Q: The target is a bacterial colicin: MIENKKKLPDWLRLCASLALLGEIYPNIRMVALKLVNKTLILRYYLDREPTEYDFDSIEVVEMEISSLTTRDEILHSNVECLYSNLPIGKLDYLDGAIYARREYNN

The starting antibody Fv, numbered sequentially along its heavy (H:) and light (L:) chains, is: VH: DVQLVESGGGLVQPGGSRKLSCSASGFTLSKYSMHWVRQAPEKGLEWVAYISKVRDPTYYADTVKGRFTISRDDPKNTLFLQMTSLRSEDTAMYYCVREIRISNDKVMDFWGQGTTLTVSS VL: DIVMTQATSSVPVTPGESVSISCRSSKSLDPEYANRNFYWFLQRPGQSPQLLIYRASTRFSGVPDRFSGSGSGTAFTLTISRLEAEDVGVYYCMQSLPGQYTFGAGTKLELK

This is the structural model for those sequences.
Amino acid sequence: MIENKKKLPDWLRLCASLALLGEIYPNIRMVALKLVNKTLILRYYLDREPTEYDFDSIEVVEMEISSLTTRDEILHSNVECLYSNLPIGKLDYLDGAIYARREYNN
Amino acid sequence: DVQLVESGGGLVQPGGSRKLSCSASGFTLSKYSMHWVRQAPEKGLEWVAYISKVRDPTYYADTVKGRFTISRDDPKNTLFLQMTSLRSEDTAMYYCVREIRISNDKVMDFWGQGTTLTVSS
Amino acid sequence: DIVMTQATSSVPVTPGESVSISCRSSKSLDPEYANRNFYWFLQRPGQSPQLLIYRASTRFSGVPDRFSGSGSGTAFTLTISRLEAEDVGVYYCMQSLPGQYTFGAGTKLELK
Repeated sequence: MIENKKKLPDWLRLCASLALLGEIYPNIRMVALKLVNKTLILRYYLDREPTEYDFDSIEVVEMEISSLTTRDEILHSNVECLYSNLPIGKLDYLDGAIYARREYNN
Repeated sequence: DVQLVESGGGLVQPGGSRKLSCSASGFTLSKYSMHWVRQAPEKGLEWVAYISKVRDPTYYADTVKGRFTISRDDPKNTLFLQMTSLRSEDTAMYYCVREIRISNDKVMDFWGQGTTLTVSS
Repeated sequence: DIVMTQATSSVPVTPGESVSISCRSSKSLDPEYANRNFYWFLQRPGQSPQLLIYRASTRFSGVPDRFSGSGSGTAFTLTISRLEAEDVGVYYCMQSLPGQYTFGAGTKLELK
């Protein structure tokens, strides 16, 4: 894994990983995070156009991250669900990805 | 049908307190972030307060911080604005406003009819 | 904090004409973020405000196509083509940041 100058804090990586337990489903290609000025962006990259199921699912994870953090850590959060057919290595992982689906390019 | 009905306004003396209510029907209030927005007589709109659907974090305009508290009673499907230390500049029509998600965007999609608060001696 | 400036407070109009309303944000944000968090509202006489445009240029459901929004960054415009009598009222811009929502002072359209 190649280290990047802009990194997620360890506490956020832990909280998000815990929040994702039992929440990953096959259509999720990557889960990426960005934290700027106590504002969290939580992003799913999907292999199909987002539906209400996807938005409901990401909001559960957003809620769990909020329950594991304080207002000094995260004051506000936003969720994003995006369809992409780009190769996974070309997806913008923001400040860091906490999940990447294994993809076979045969 | 979606409805938002504000109540609890009226005449209050400066320094007084008042609690506004907003009854929601046609949807489950706890599943939406909510706002209070006010409009002074013959003036524009001013955002007042916000309560998030995610763990109910609250945010306030600087003009009301420390004096106003937004809250809700999810079983009663009702939003509240508790106001204390009222001033004449708090005189306004107060709107209860719903926020919905459209894809990746959030919008203030539905506004109540408003309730008028008058702060005067 | 954001200050939203609508320089024109009132515009007399005639049905059938086109009119543009301007709004400027005091805060220079990343254009994509600024546009995503920019809105137009209409308040007709005696009514509650209603959403017209979100994401700077996207019409909300049920809004006629004579309403169009444009602009980027700090300068935004609402254009009404073929204005109808029912389009009179006060138009407000709004821009949001996390936990902060700021309206412009409004631009009133009035029949001549």

A: All structures and binding effects here are computed, and would need experiments to confirm them.

Q: Is binding predicted to be stronger or weaker for the H:Tyr59→Trp/L:Leu97→Phe/L:Gly99→Leu mutant?

A: Much weaker, so the starting design remains the template. H:Tyr59 only grazes target Leu75 and His76, and neither CDR-L3 residue makes steady contact. The mutant has no reliable pose, leaving the loss unexplained.

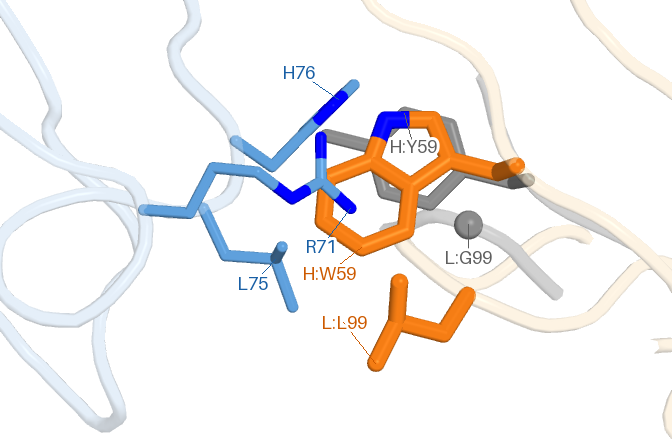
H:Tyr59→Trp/L:Gly99→Leu overlaid on the template's pose, with old side chains gray, new ones orange, and target Arg71, Leu75 and His76 blue. Throughout, dashed lines are the polar contacts of just the one model drawn; the description keeps to bonds found in a majority of the models.

Q: What would you expect from H:Arg101→Asn/H:Asn104→Phe?

A: Expect far weaker binding. Both original CDR-H3 residues rest on target Phe55. H:Arg101 also forms a salt bridge with target Glu59, while H:Asn104 meets target Glu80 and hydrogen-bonds to the Cys81 backbone. The mutant cannot be placed confidently, but probably forfeits those polar bonds.

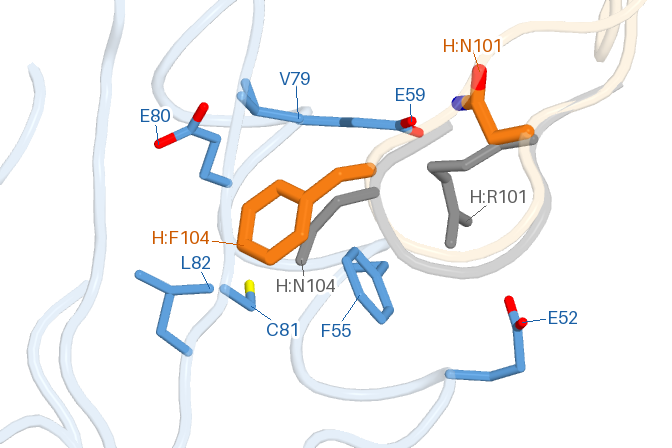
H:Arg101→Asn/H:Asn104→Phe overlaid on the template's pose near target Phe55, Glu59, Glu80 and Cys81.

Q: How would you describe the impact of H:Tyr50→Trp/H:Tyr59→Asn?

A: Negative, by prediction. In CDR-H2, H:Tyr50 has no steady contact and H:Tyr59 merely brushes the target. With the mutant's pose uncertain, the contacts offer no explanation.

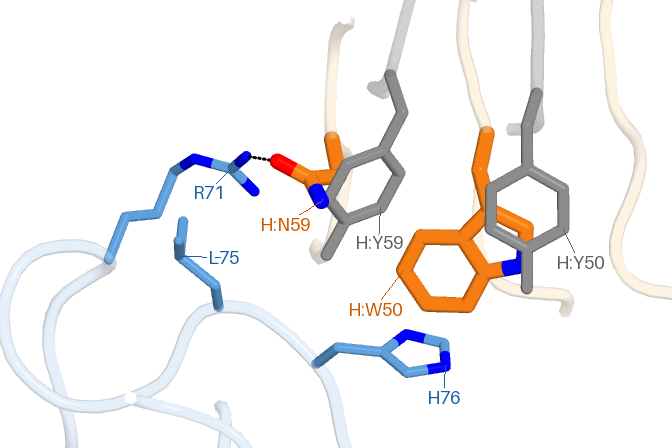
H:Tyr50→Trp/H:Tyr59→Asn with target Arg71, Leu75 and His76.

Q: H:Arg101→Tyr would impair recognition of the target. True?

A: True, predicted recognition is impaired, and no dependable pose emerges. Tyrosine could in principle lie against target Phe55, but it cannot replace the salt bridge to target Glu59, suggesting that the positive charge matters.

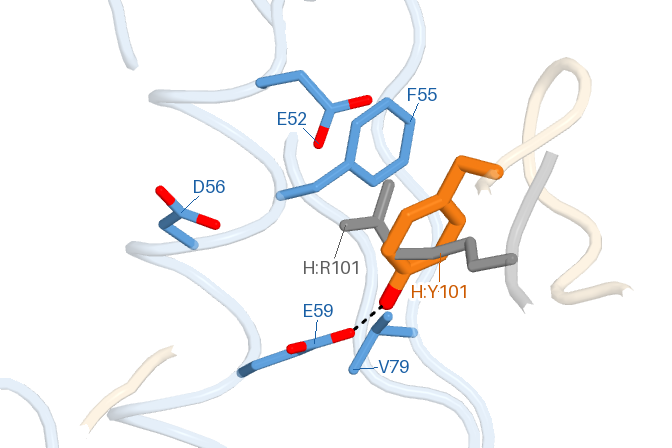
H:Arg101→Tyr with target Phe55, Asp56 and Glu59.

Q: What is the expected outcome of H:Arg55→Leu/H:Arg101→Phe?

A: Probably greatly diminished binding. H:Arg55 only skims target Met63, whereas H:Arg101 pairs with target Glu59. The new pose is uncertain, but removing two positive charges near an acidic helix is a plausible cost.

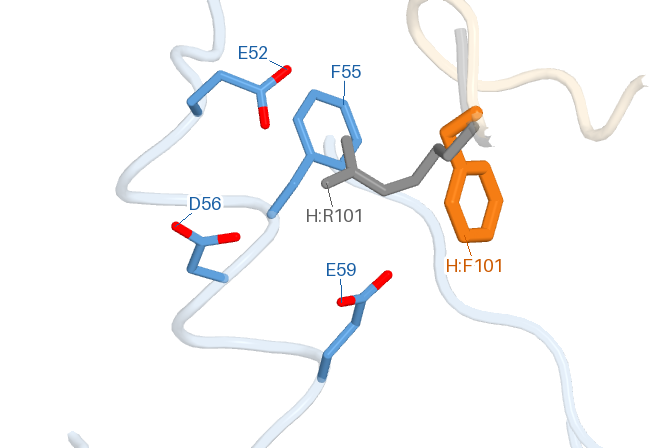
H:Arg101→Phe overlaid on the template's pose near target Glu52, Phe55, Asp56 and Glu59.

Q: Stronger or weaker for H:Tyr59→Trp/L:Asn37→Phe/L:Pro98→Phe?

A: Stronger, as modelled, and this becomes the template. H:Trp59 turns a glancing contact into packing on target Leu75 and a hydrogen bond to its backbone. L:Phe37 lies against target Ile41 and Asn78, where asparagine had no steady partner. L:Pro98 met target His76, while L:Phe98 meets target Asn37.

The pose also shifts, pairing H:Lys106 with target Glu62 and L:Tyr33 with target Lys34, although L:Glu32 approaches the like-charged target Asp92. The larger rings may fill the interface better, but no single edit can be credited.

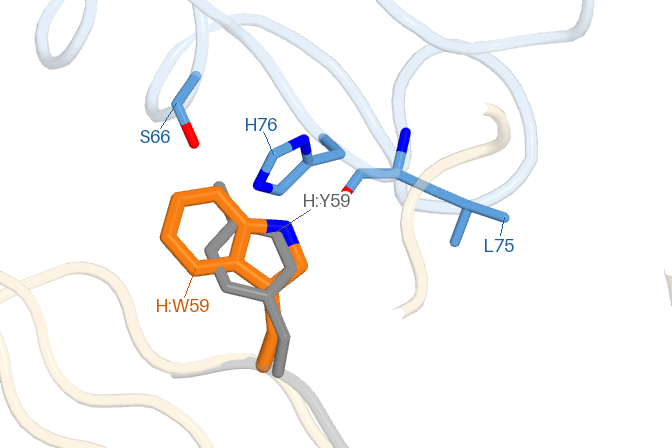
H:Tyr59→Trp with target Ser66, Leu75 and His76, the old binder overlaid on the new pose.

Q: What would you expect if H:Trp59→Val/L:Phe98→Gln were applied?

A: Expect weaker binding. L:Gln98 keeps the contact with target Asn37, but H:Val59 scarcely reaches target Arg71 and Leu75. Losing tryptophan's broad ring and hydrogen bond seems the likelier cause.

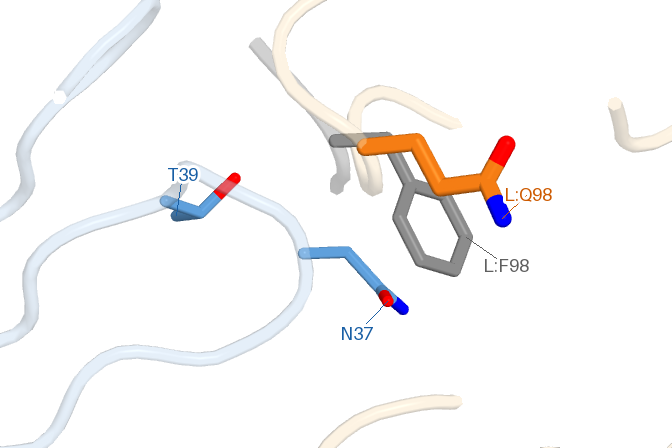
L:Phe98→Gln with target Asn37 and Thr39.

Q: How would you describe the impact of L:Arg36→Lys?

A: Positive, by prediction, and the edit is carried forward. Both side chains at this CDR-L1 position press against target Glu80 and form a salt bridge with it, so the contacts do not explain lysine's advantage.

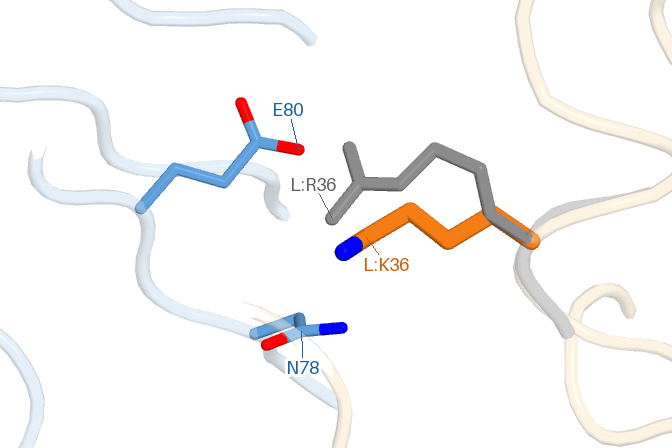
L:Arg36→Lys with target Asn78 and Glu80.

Q: H:Pro57→Ile/H:Thr58→Asn would impair recognition. True?

A: Not true; predicted recognition improves, and both edits join the template. H:Ile57 keeps proline's contact with target Met63 and extends to Ser66 and Ser67, plausibly covering that helix better. H:Thr58 grazed target Arg71, while H:Asn58 has no steady partner.

Elsewhere, H:Ser52 reaches target Met63, and H:Asn104 gains a backbone hydrogen bond to target Asn78. H:Trp59 adds packing on target His76 but loses its hydrogen bond to target Leu75.

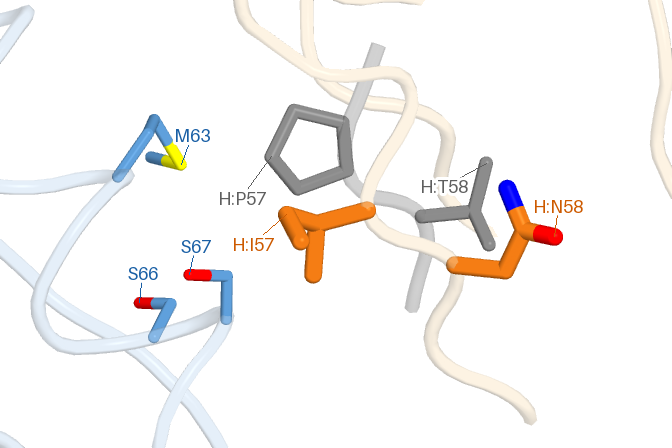
H:Pro57→Ile/H:Thr58→Asn with target Met63, Ser66 and Ser67.

Q: What is the expected outcome of H:Lys106→Thr/L:Ser96→Thr?

A: Improved binding is predicted, making this the template. H:Lys106's salt bridge to target Glu62 and hydrogen bond to the Ser77 backbone give way to a faint touch on target Asn78. However, L:Thr96 keeps serine's backbone hydrogen bond to target His76, packs against that residue, and adds a backbone bond to target Thr39. L:Lys36 also gains a hydrogen bond to target Asn78. These gains may outweigh the losses.

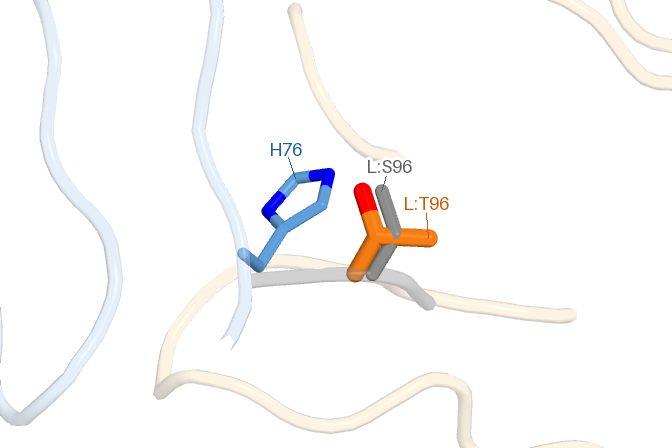
L:Ser96→Thr with target His76.

Q: Stronger or weaker for H:Ile57→Val/H:Asn104→Ser?

A: Far weaker in the prediction, with no trustworthy pose. Both side chains shorten, which may loosen H:57 from the target's Met63 helix and H:104 from target Phe55, Glu80 and Cys81. Their effects cannot be separated.

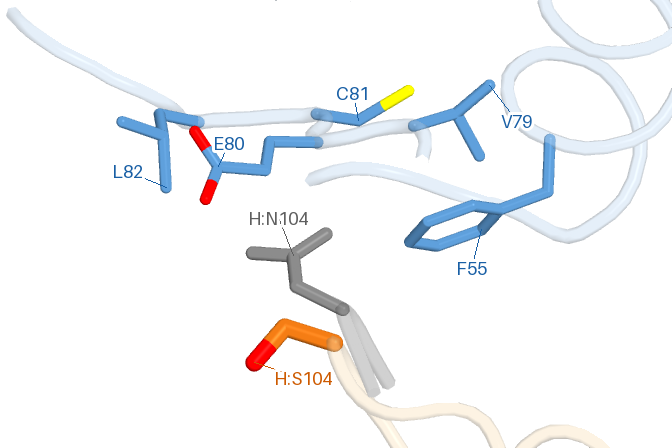
H:Asn104→Ser overlaid on the template's pose near target Phe55, Glu80 and Cys81.

Q: What would you expect from L:Thr96→Ser/L:Leu97→Phe/L:Gly99→Leu?

A: Expect much weaker binding. In the template, all three residues engage target Thr39, leucine by packing and the others through backbone hydrogen bonds. Now none does: L:Ser96 brushes target His76, L:Phe97 retains only target Val36, and L:Leu99 meets target Lys38 and Leu75. CDR-H2 loses contacts too, so added bulk may disturb the wider fit.

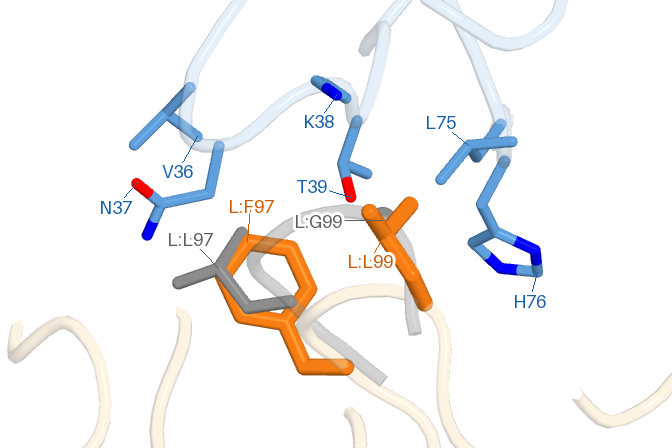
L:Leu97→Phe/L:Gly99→Leu with target Val36, Lys38, Thr39 and Leu75.

Q: And the impact of just L:Leu97→Phe/L:Gly99→Leu?

A: Strongly negative, as computed, even with L:Thr96 retained. The pose is unresolved, but the larger residues probably spoil the loop's close fit against target Val36 and Thr39.

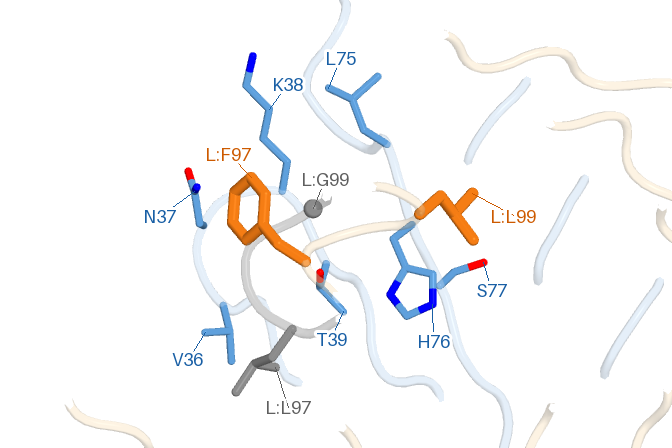
L:Leu97→Phe/L:Gly99→Leu overlaid on the template's pose near target Val36, Thr39 and His76.

Q: L:Leu97→Phe alone would impair recognition. True?

A: True, predicted recognition suffers severely. Leucine sits against target Val36 and Thr39, whereas phenylalanine lies on target Leu75 and His76 in a shifted pose. New salt bridges join H:Lys53 to target Glu52 and Asp56, and H:Arg55 to target Glu23, but H:Val54 and H:Arg55 leave target Met63. The ring seems too bulky for leucine's site.

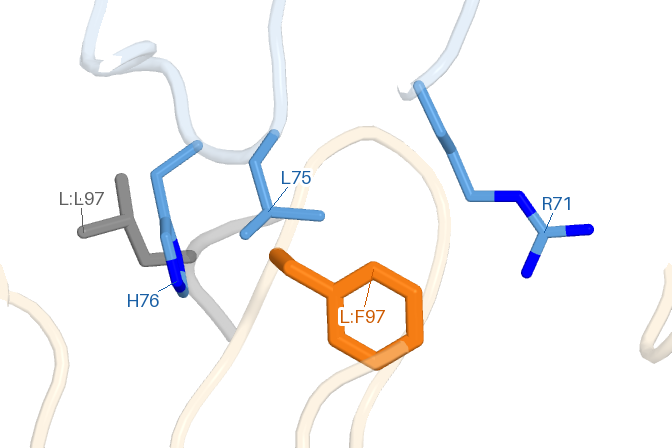
L:Leu97→Phe with target Arg71, Leu75 and His76, the old binder overlaid on the new pose.

Q: What is the expected outcome of H:Trp59→Tyr/L:Lys36→Arg/L:Leu97→Gln?

A: Greatly diminished binding is predicted, so the template stands. There, H:Trp59 hydrogen-bonds to the backbone of target Ile74 and covers Leu75 through Ser77; tyrosine rests on target Arg71 instead. L:Arg36 keeps the bridge to target Glu80 but lacks the bond to Asn78. L:Gln97 trades leucine's packing for a backbone hydrogen bond to target Thr39. Other links vanish too, including H:Lys65's salt bridge to target Asp72, so the damage may be shared.

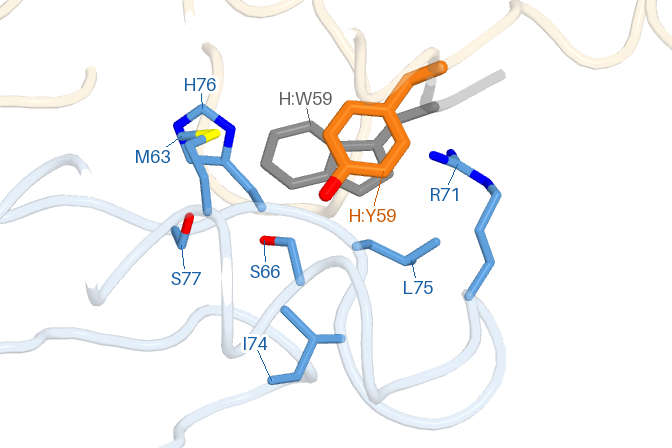
H:Trp59→Tyr with target Arg71, Ile74, Leu75, His76 and Ser77.

Q: Which design comes out best?

A: The one carrying H:Pro57→Ile/H:Thr58→Asn/H:Tyr59→Trp/H:Lys106→Thr and L:Arg36→Lys/L:Asn37→Phe/L:Ser96→Thr/L:Pro98→Phe. It is predicted to bind far better than the start, with a confidently modelled interface.

Its sequence is: VH: DVQLVESGGGLVQPGGSRKLSCSASGFTLSKYSMHWVRQAPEKGLEWVAYISKVRDINWYADTVKGRFTISRDDPKNTLFLQMTSLRSEDTAMYYCVREIRISNDTVMDFWGQGTTLTVSS VL: DIVMTQATSSVPVTPGESVSISCRSSKSLDPEYANKFFYWFLQRPGQSPQLLIYRASTRFSGVPDRFSGSGSGTAFTLTISRLEAEDVGVYYCMQTLFGQYTFGAGTKLELK

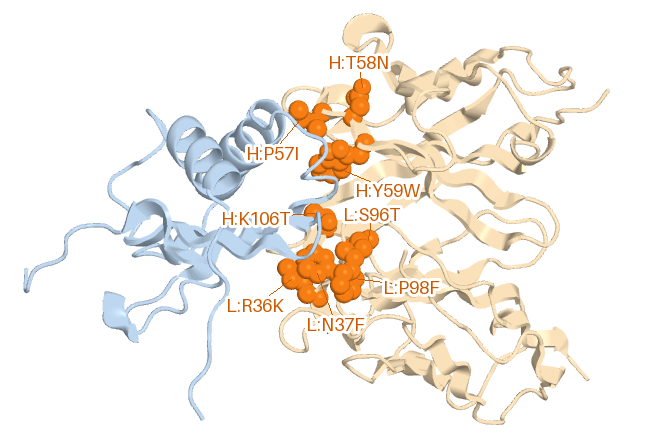
The whole complex, with the target pale blue, the binder pale orange, and side chains that differ from the start as orange spheres.

Q: What does this target want from a binder?

A: Along the target's helix, the predictions favor positive H:Lys53 and H:Arg101 facing Glu59, and hydrophobic H:Ile57 over Met63, Ser66 and Ser67. Along the target's Leu75 to Cys81 stretch, they favor aromatic H:Trp59 and L:Phe37, hydrogen bonding from H:Asn104, and lysine over arginine at L:36. Around target Val36 to Thr39, they favor a snug CDR-L3 in which L:Thr96, L:Leu97, L:Phe98 and L:Gly99 combine packing with backbone hydrogen bonds.

The clearest things to avoid are phenylalanine at L:97 and a neutral residue at H:101. Smaller residues at H:59, replacements for H:Asn104 and bulk at L:99 also look unfavorable, though that evidence comes only from combined edits.